# Nanobody variants against a Leuconostoc transposase IS30-like HTH domain-containing protein

Target sequence: MTSLSSQERTVIQTLLELNYSVRAIARFINRSPATVSVEIHQVTPYKADIAHALALKKRHLRGRHHTH

Starting nanobody, numbered sequentially along the chain: QVQLAESGGGLVQPGGSLRLSCSASGGSSYFKLMGWYRQAPGKQRELVASILDVGIIYTNYADSVKGRFTISRDNVEKRVYLEMNNLKPEDTAVYYCNAQDLSTNYWGQGTQVTVSS

Modelled complex:
Amino acid sequence: MTSLSSQERTVIQTLLELNYSVRAIARFINRSPATVSVEIHQVTPYKADIAHALALKKRHLRGRHHTH
Amino acid sequence: QVQLAESGGGLVQPGGSLRLSCSASGGSSYFKLMGWYRQAPGKQRELVASILDVGIIYTNYADSVKGRFTISRDNVEKRVYLEMNNLKPEDTAVYYCNAQDLSTNYWGQGTQVTVSS
């Protein structure tokens, strides 16, 4: 599953501010409505720069270490 | 009442080109978010290209058409275009114009594109 790009998050924020529906946003960026819905609820009100920074932090904090 | 009308479809040989046009009329007829979809027999309708104009232009293309198709718009004539180059048999489908107004989704009647020898 390809993670959302910074540009995709900017488009999501722009369309939300213009009162477009989750389905319209999903259609434009060619993602599922579920993907968009999960994304927009990560931070309220939705801010693309904050959401992107959180996604990067989550990836970093998870690390690449696996112990058995 | 918003109405979308497609034109420019037809029969072409592989490697050929077509230009599809979509005009919007009725209501405001000015949409920030427009696009082209296609549906081949027995398949689901799929995105071909979309365009968003919010002072900056954003476009999106299906992987299968990148580098061959170009979406553009003319805000004065209230039209959206799809330039299709290097057409292949797998591009054969009914092509639909789409416009979005907040939550409302408008579709044209479709124009047939057939790529065959």
């Amino acid at each position: 599953m390809t993670s959302l790009s910074s540009q995709e998050r900017t488009v999501i924020q722009t369309l939300l501010e213009l009162n477009y529906s989750v389905r319209a946003i999903a259609r434009f960026i060619n993602r599922s409505p579920a993907t968009v819905s999960v994304e927009i609820h990560q931070v309220t009100p939705y801010k693309a720069d904050i959401a992107h920074a959180l996604a990067l932090k989550k990836r970093h904090l998870r690390g690449r270490h696996h112990t058995h | 009442q918003v109405q979308l009308a497609e034109s420019g479809g037809g029969l072409v040989q592989p490697g050929g080109s077509l230009r599809l046009s979509c005009s919007a009329s009725g209501g405001s007829s000015y949409f920030k978010l427009m696009g082209w979809y296609r549906q081949a027999p027995g398949k689901q309708r799929e995105l071909v290209a979309s365009i968003l104009d919010v002072g900056i232009i954003y476009t999106n293309y299906a992987d299968s058409v990148k580098g061959r198709f170009t979406i553009s718009r003319d805000n004065v004539e209230k039209r959206v275009y799809l330039e299709m180059n290097n057409l292949k048999p797998e591009d054969t489908a009914v092509y639909y114009c789409n416009a979005q107004d907040l939550s409302t989704n408008y579709w044209g009647q479709g124009t047939q594109v057939t790529v065959s020898s």

All structures and effects on binding described here are computational predictions, not measurements.

## CDR1 and CDR3

The first variant combines the nanobody mutations Lys32→Phe in CDR1 and Leu102→Thr in CDR3. Neither original residue has assignable contacts, because the starting design cannot be placed reliably on the target. The variant underperforms the start in silico. Its placement is also uncertain, so no contact explains the difference.

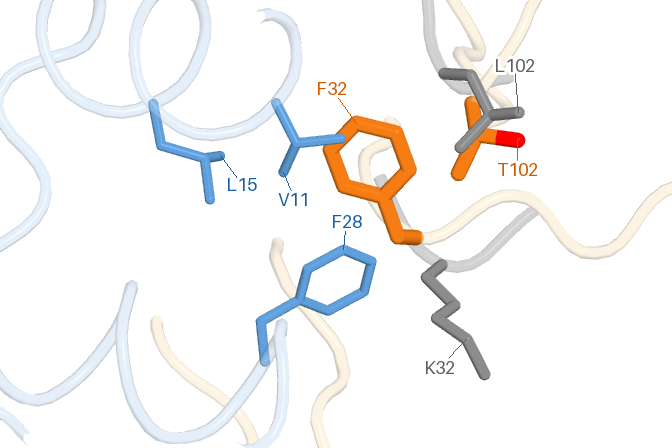
Leu102→Thr and Lys32→Phe near target Val11, Leu15 and Phe28, with the old binder laid onto the new pose (old side chains gray, new ones orange, target residues blue). In every panel, a dashed line is a polar contact in that particular model; the text goes by what most predictions agree on, which may be fewer bonds.

Gln100→Asp changes another CDR3 residue with no defined partner in the starting design. Predicted binding is stronger, and this becomes the best design so far. The nanobody now has a credible pose, with Asp100 resting against target Ala24 and forming a salt bridge to target Arg27. The carboxylate probably supplies an anchor that the neutral amide could not.

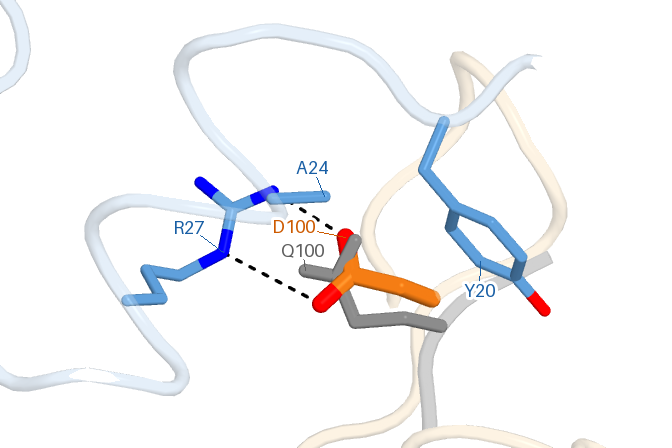
Gln100→Asp with target Tyr20, Ala24 and Arg27.

## CDR2 and the contacts around target Phe28 and Arg27

Leu52→Met in CDR2 is paired with the reversion Asp100→Gln. Leu52 lies against target Leu15 and Phe28, while Asp100 meets target Ala24 and Arg27. The modelled interface deteriorates, and the pose becomes uncertain again. Removing the charge could be enough to explain this, so little can be concluded about methionine.

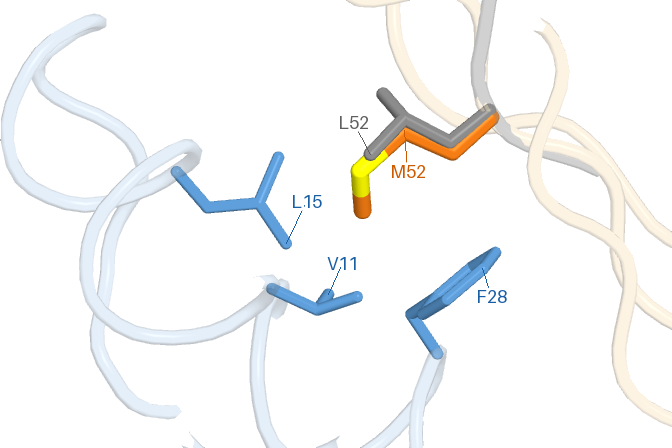
Leu52→Met near target Val11, Leu15 and Phe28, with the variant laid onto the earlier design's pose.

Ser50→Lys and Leu52→Ile alter two CDR2 residues that share target Phe28. Ser50 contacts it and hydrogen-bonds to its backbone, and Leu52 bridges it and target Leu15. The pair is expected to hurt, and no reliable pose remains. Lysine may be too long for the serine's niche, or isoleucine may fit differently from leucine; the effects cannot be separated.

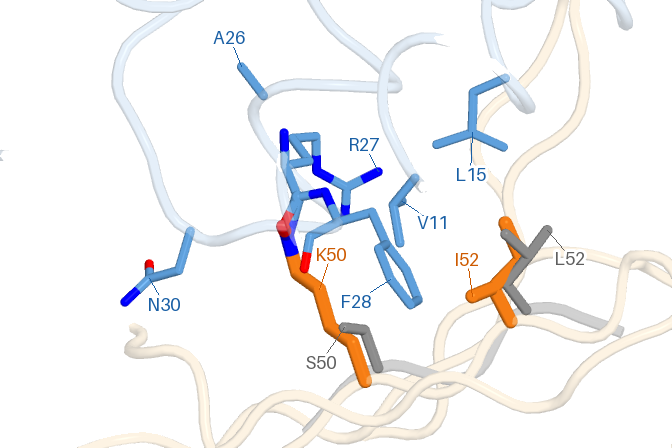
Leu52→Ile and Ser50→Lys with target Val11, Leu15, Ala26, Arg27, Phe28 and Asn30.

Also in CDR2, Val54→Phe replaces a residue that sits on target Thr14, and Thr59→Ala replaces one that grazes target Phe28. Predicted binding is much weaker, with no dependable placement. An aromatic ring may be too bulky beside Thr14, although the loss of the nanobody's threonine could also contribute.

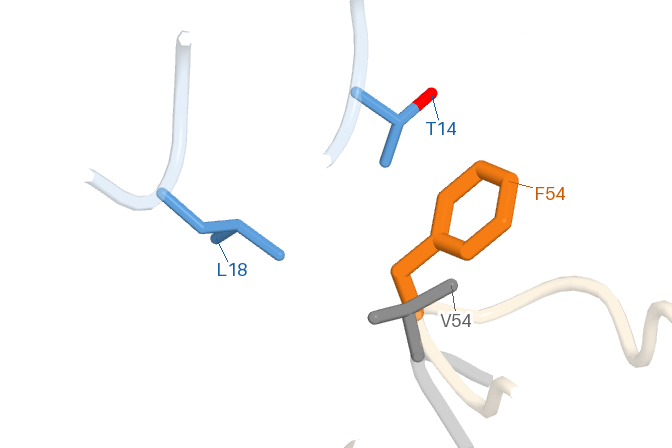
Val54→Phe with target Thr14 and Leu18.

Asn105→Glu puts a negative charge on a CDR3 residue that leans against target Arg27. The predicted effect is negative, and the pose is no longer well defined. A second acid near an arginine might seem attractive, but Asp100 already pairs with it, and the longer glutamate may repel that aspartate or fit poorly.

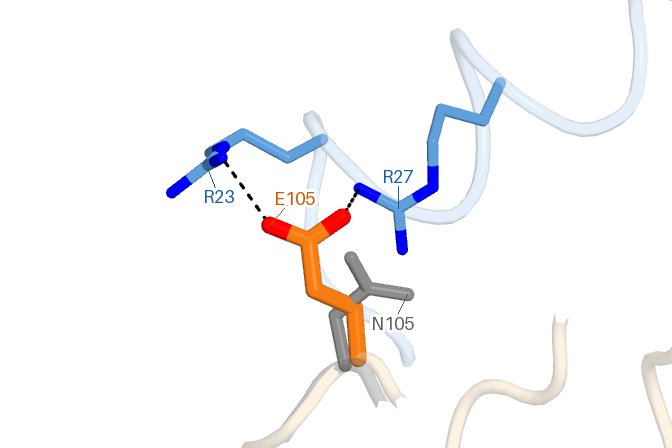
Asn105→Glu with target Arg23 and Arg27.

## CDR2 and CDR3 at the margins of the interface

Ile51→Tyr in CDR2 accompanies Ser103→Arg in CDR3. Ile51 only brushes target Phe28, and Ser103 has no consistent partner. This variant outperforms the best design so far in silico, and both mutations are carried forward. Tyr51 still only brushes Phe28, and Arg103 makes no lasting contact. The contacts do not explain the gain, and neither mutation can be credited alone.

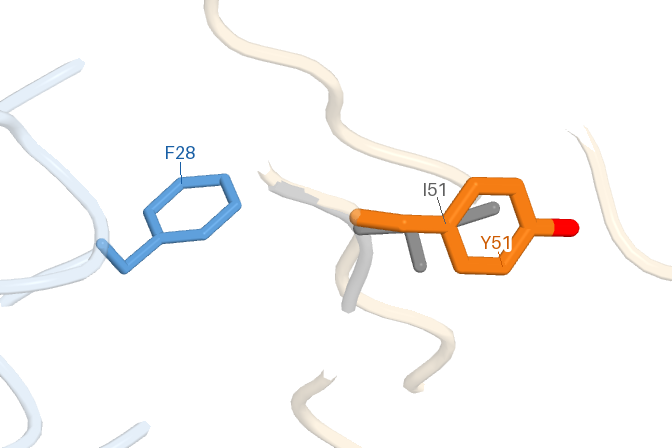
Ile51→Tyr with target Phe28.

Asp101→Asn neutralizes a CDR3 residue in marginal contact with target Tyr20. The mutation is expected to hurt, and the nanobody loses its settled position. Since the two side chains are almost the same size, the carboxylate itself seems to matter, perhaps by organizing the loop.

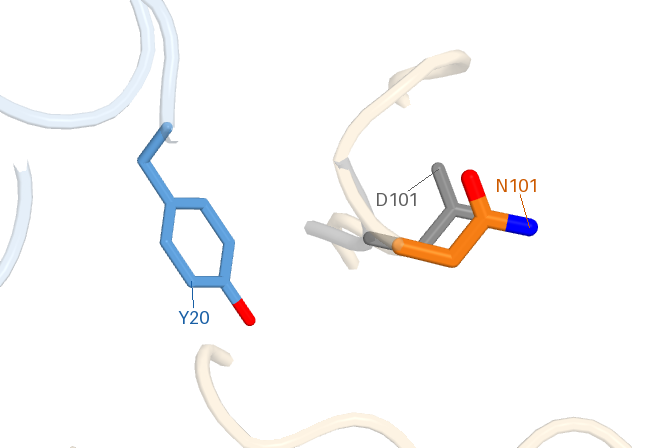
Asp101→Asn with target Tyr20.

Thr59→Leu places a larger, nonpolar side chain in CDR2, where threonine lightly touches target Phe28. Predicted binding is weaker. Leucine makes the same faint contact, so the contacts offer no explanation. Threonine's β-branching may suit the local backbone, which would also fit the result for the variant containing Ala59.

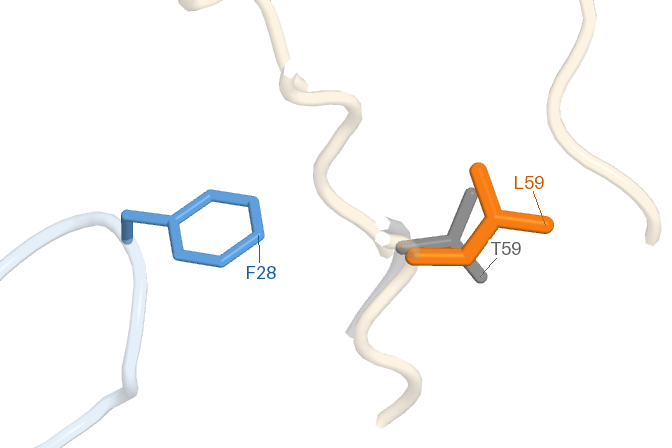
Thr59→Leu with target Phe28.

## The target surface from Gln7 to Phe28

Tyr58→Leu in CDR2 is combined with Asp101→Asn. Tyr58 spans target Gln7, Val11 and Phe28, whereas Asp101 just reaches target Tyr20. The modelled interface deteriorates sharply, leaving no credible pose. The drop is larger than with Asp101→Asn alone, suggesting that leucine cannot cover the surface reached by the tyrosine ring.

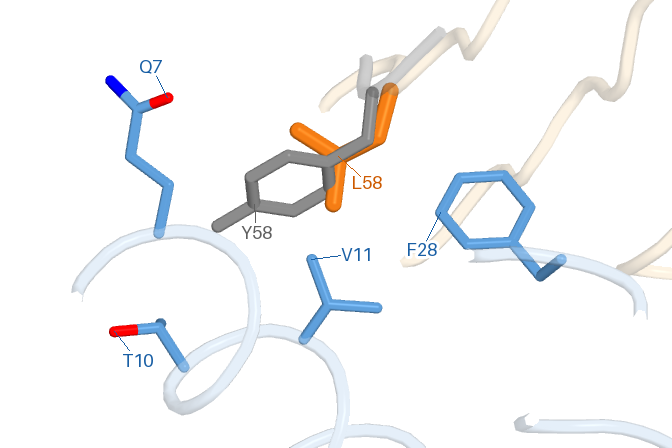
Tyr58→Leu with target Gln7, Thr10, Val11 and Phe28.

Lys32→Gly and Leu33→Ala shorten adjacent CDR1 side chains. Lys32 skims target Tyr20, and Leu33 nestles against target Tyr20, Ala24 and Phe28. The variant underperforms in silico and cannot be placed with confidence. Alanine probably leaves a hydrophobic gap and glycine may loosen the loop, but their separate effects are unknown.

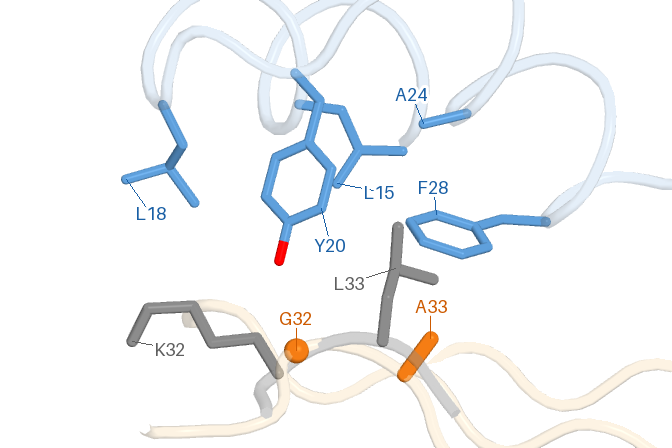
Leu33→Ala and Lys32→Gly with target Leu15, Leu18, Tyr20, Ala24 and Phe28.

Asp100→Ser replaces the CDR3 residue that contacts target Ala24 and pairs with target Arg27. The predicted effect is strongly negative, and the pose becomes unreliable. Serine, like glutamine, is polar but uncharged, which supports the inference that this position needs a negative charge.

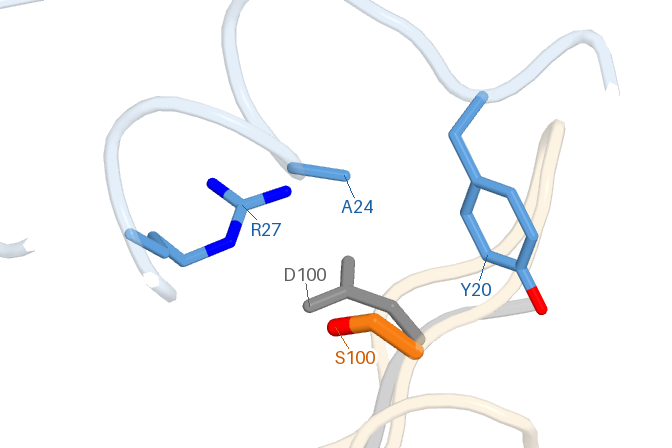
Asp100→Ser near target Tyr20, Ala24 and Arg27, with the variant laid onto the earlier design's pose.

Leu33→Ile changes the branching of the CDR1 side chain that meets target Tyr20, Ala24 and Phe28. The modelled interface improves greatly, making this the best design so far. Ile33 keeps Tyr20 and Phe28 but exchanges Ala24 for target Leu15, and nanobody Lys32 now lies firmly against Tyr20. Because the side chain's size is unchanged, the likely cause is a better match of shape to this hydrophobic patch.

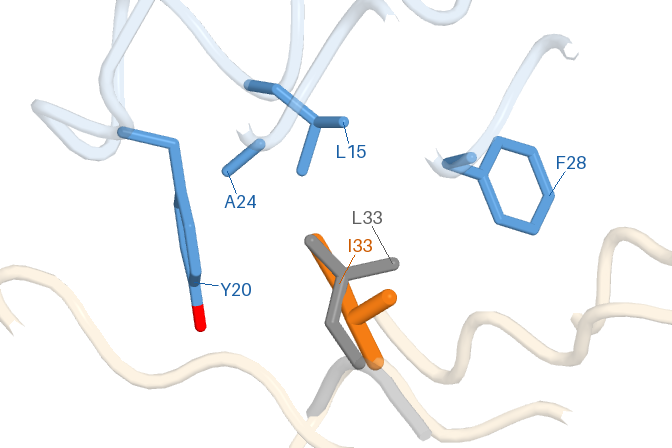
Leu33→Ile with target Leu15, Tyr20, Ala24 and Phe28.

## CDR3 and CDR2 around the hydrophobic patch

Thr104→Gly removes a CDR3 side chain that has no persistent contact with the target. Predicted binding is essentially unchanged, and the mutation is not kept. Gly104 likewise has no partner, although nanobody Leu102 gains a contact with target Asn19. The side chain at position 104 appears to contribute little.

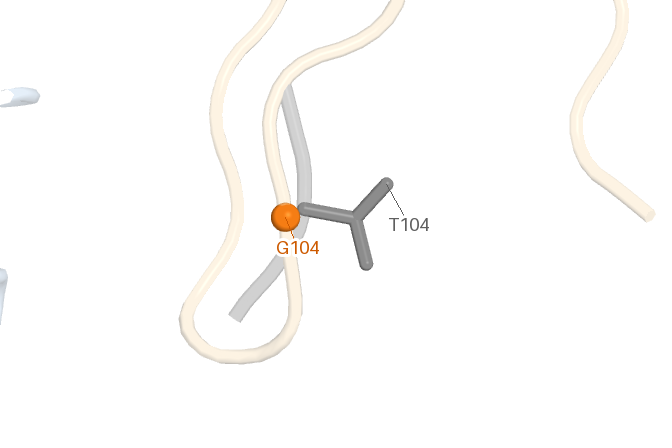
Thr104→Gly, with no target residue close enough to be drawn.

Leu52→Phe in CDR2 and Leu102→Phe in CDR3 enlarge two hydrophobic residues. Leu52 contacts target Leu15 and Phe28, and Leu102 rests on target Tyr20. Together they are expected to hurt badly, and no trustworthy pose emerges. One or both rings may crowd a surface that leucine already fills.

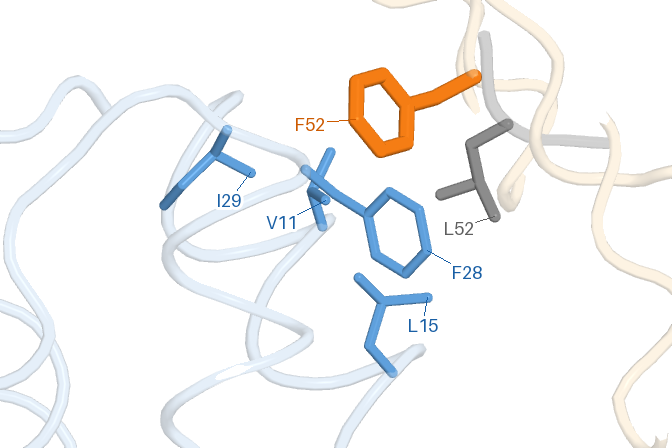
Leu52→Phe with target Val11, Leu15, Phe28 and Ile29.

Tyr58→Lys replaces the CDR2 ring covering target Gln7, Val11 and Phe28, while Asp100→Glu lengthens the CDR3 acid beside target Ala24 and Arg27. Predicted binding is far weaker. Glu100 preserves both contacts, including the salt bridge, but Lys58 reaches only Val11. Nanobody Tyr37 gains a contact with target Arg27, while Lys32 loses its packing on target Tyr20 and Ile33 loses target Phe28. Loss of the ring is a plausible cause, though the longer acid could also shift the nanobody.

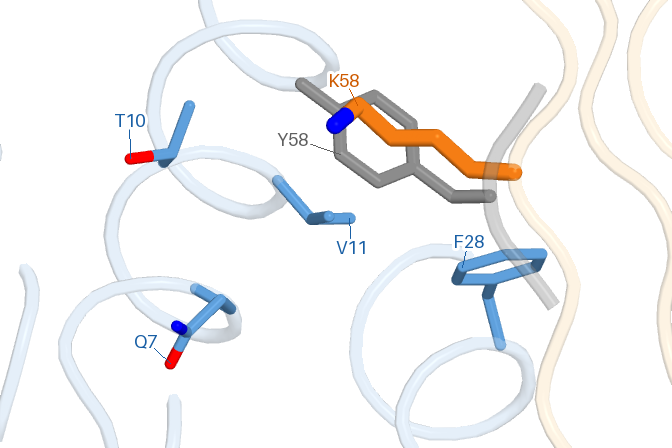
Tyr58→Lys with target Gln7, Thr10, Val11 and Phe28.

## The resulting complex

The best design overall carries Leu33→Ile, Ile51→Tyr, Gln100→Asp and Ser103→Arg. It far outperforms the starting nanobody in silico, although its interface is predicted with only moderate confidence.

Final nanobody: QVQLAESGGGLVQPGGSLRLSCSASGGSSYFKIMGWYRQAPGKQRELVASYLDVGIIYTNYADSVKGRFTISRDNVEKRVYLEMNNLKPEDTAVYYCNADDLRTNYWGQGTQVTVSS

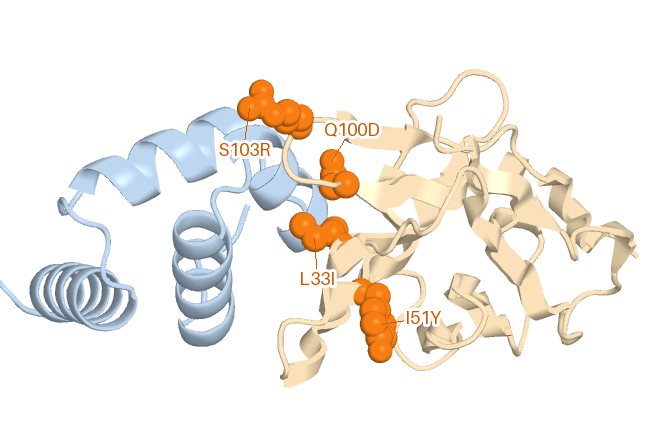
The whole final complex, with the target pale blue, the nanobody pale orange and the side chains that differ from the start as orange spheres.

## What the target asks of a binder

The predictions favor close-fitting hydrophobic side chains around target Leu15, Tyr20 and Phe28, together with an acid facing target Arg27. The clearest preferences, each isolated by single mutations, are for isoleucine over leucine at nanobody position 33 and for aspartate over glutamine or serine at position 100. Glutamate can form the same salt bridge in the model but is not tested alone.

Paired mutations suggest, less firmly, keeping the nanobody's aromatic Tyr58 across target Gln7, Val11 and Phe28, with medium-sized aliphatic residues at Leu52, Val54 and Leu102 and a small polar one at Ser50. Ser50 and framework Asn60 hydrogen-bond to the backbone of target Phe28, and Asn60 also to that of Ile29. Framework Leu47 contacts target Asn30. Neither framework position is varied.

The predictions argue against neutralizing nanobody Asp100 or Asp101, placing a further acid at position 105, or putting leucine in place of Thr59. More tentatively, they disfavor trimming Lys32 and position 33, removing the Tyr58 ring, or introducing phenylalanine where smaller aliphatic side chains already fit.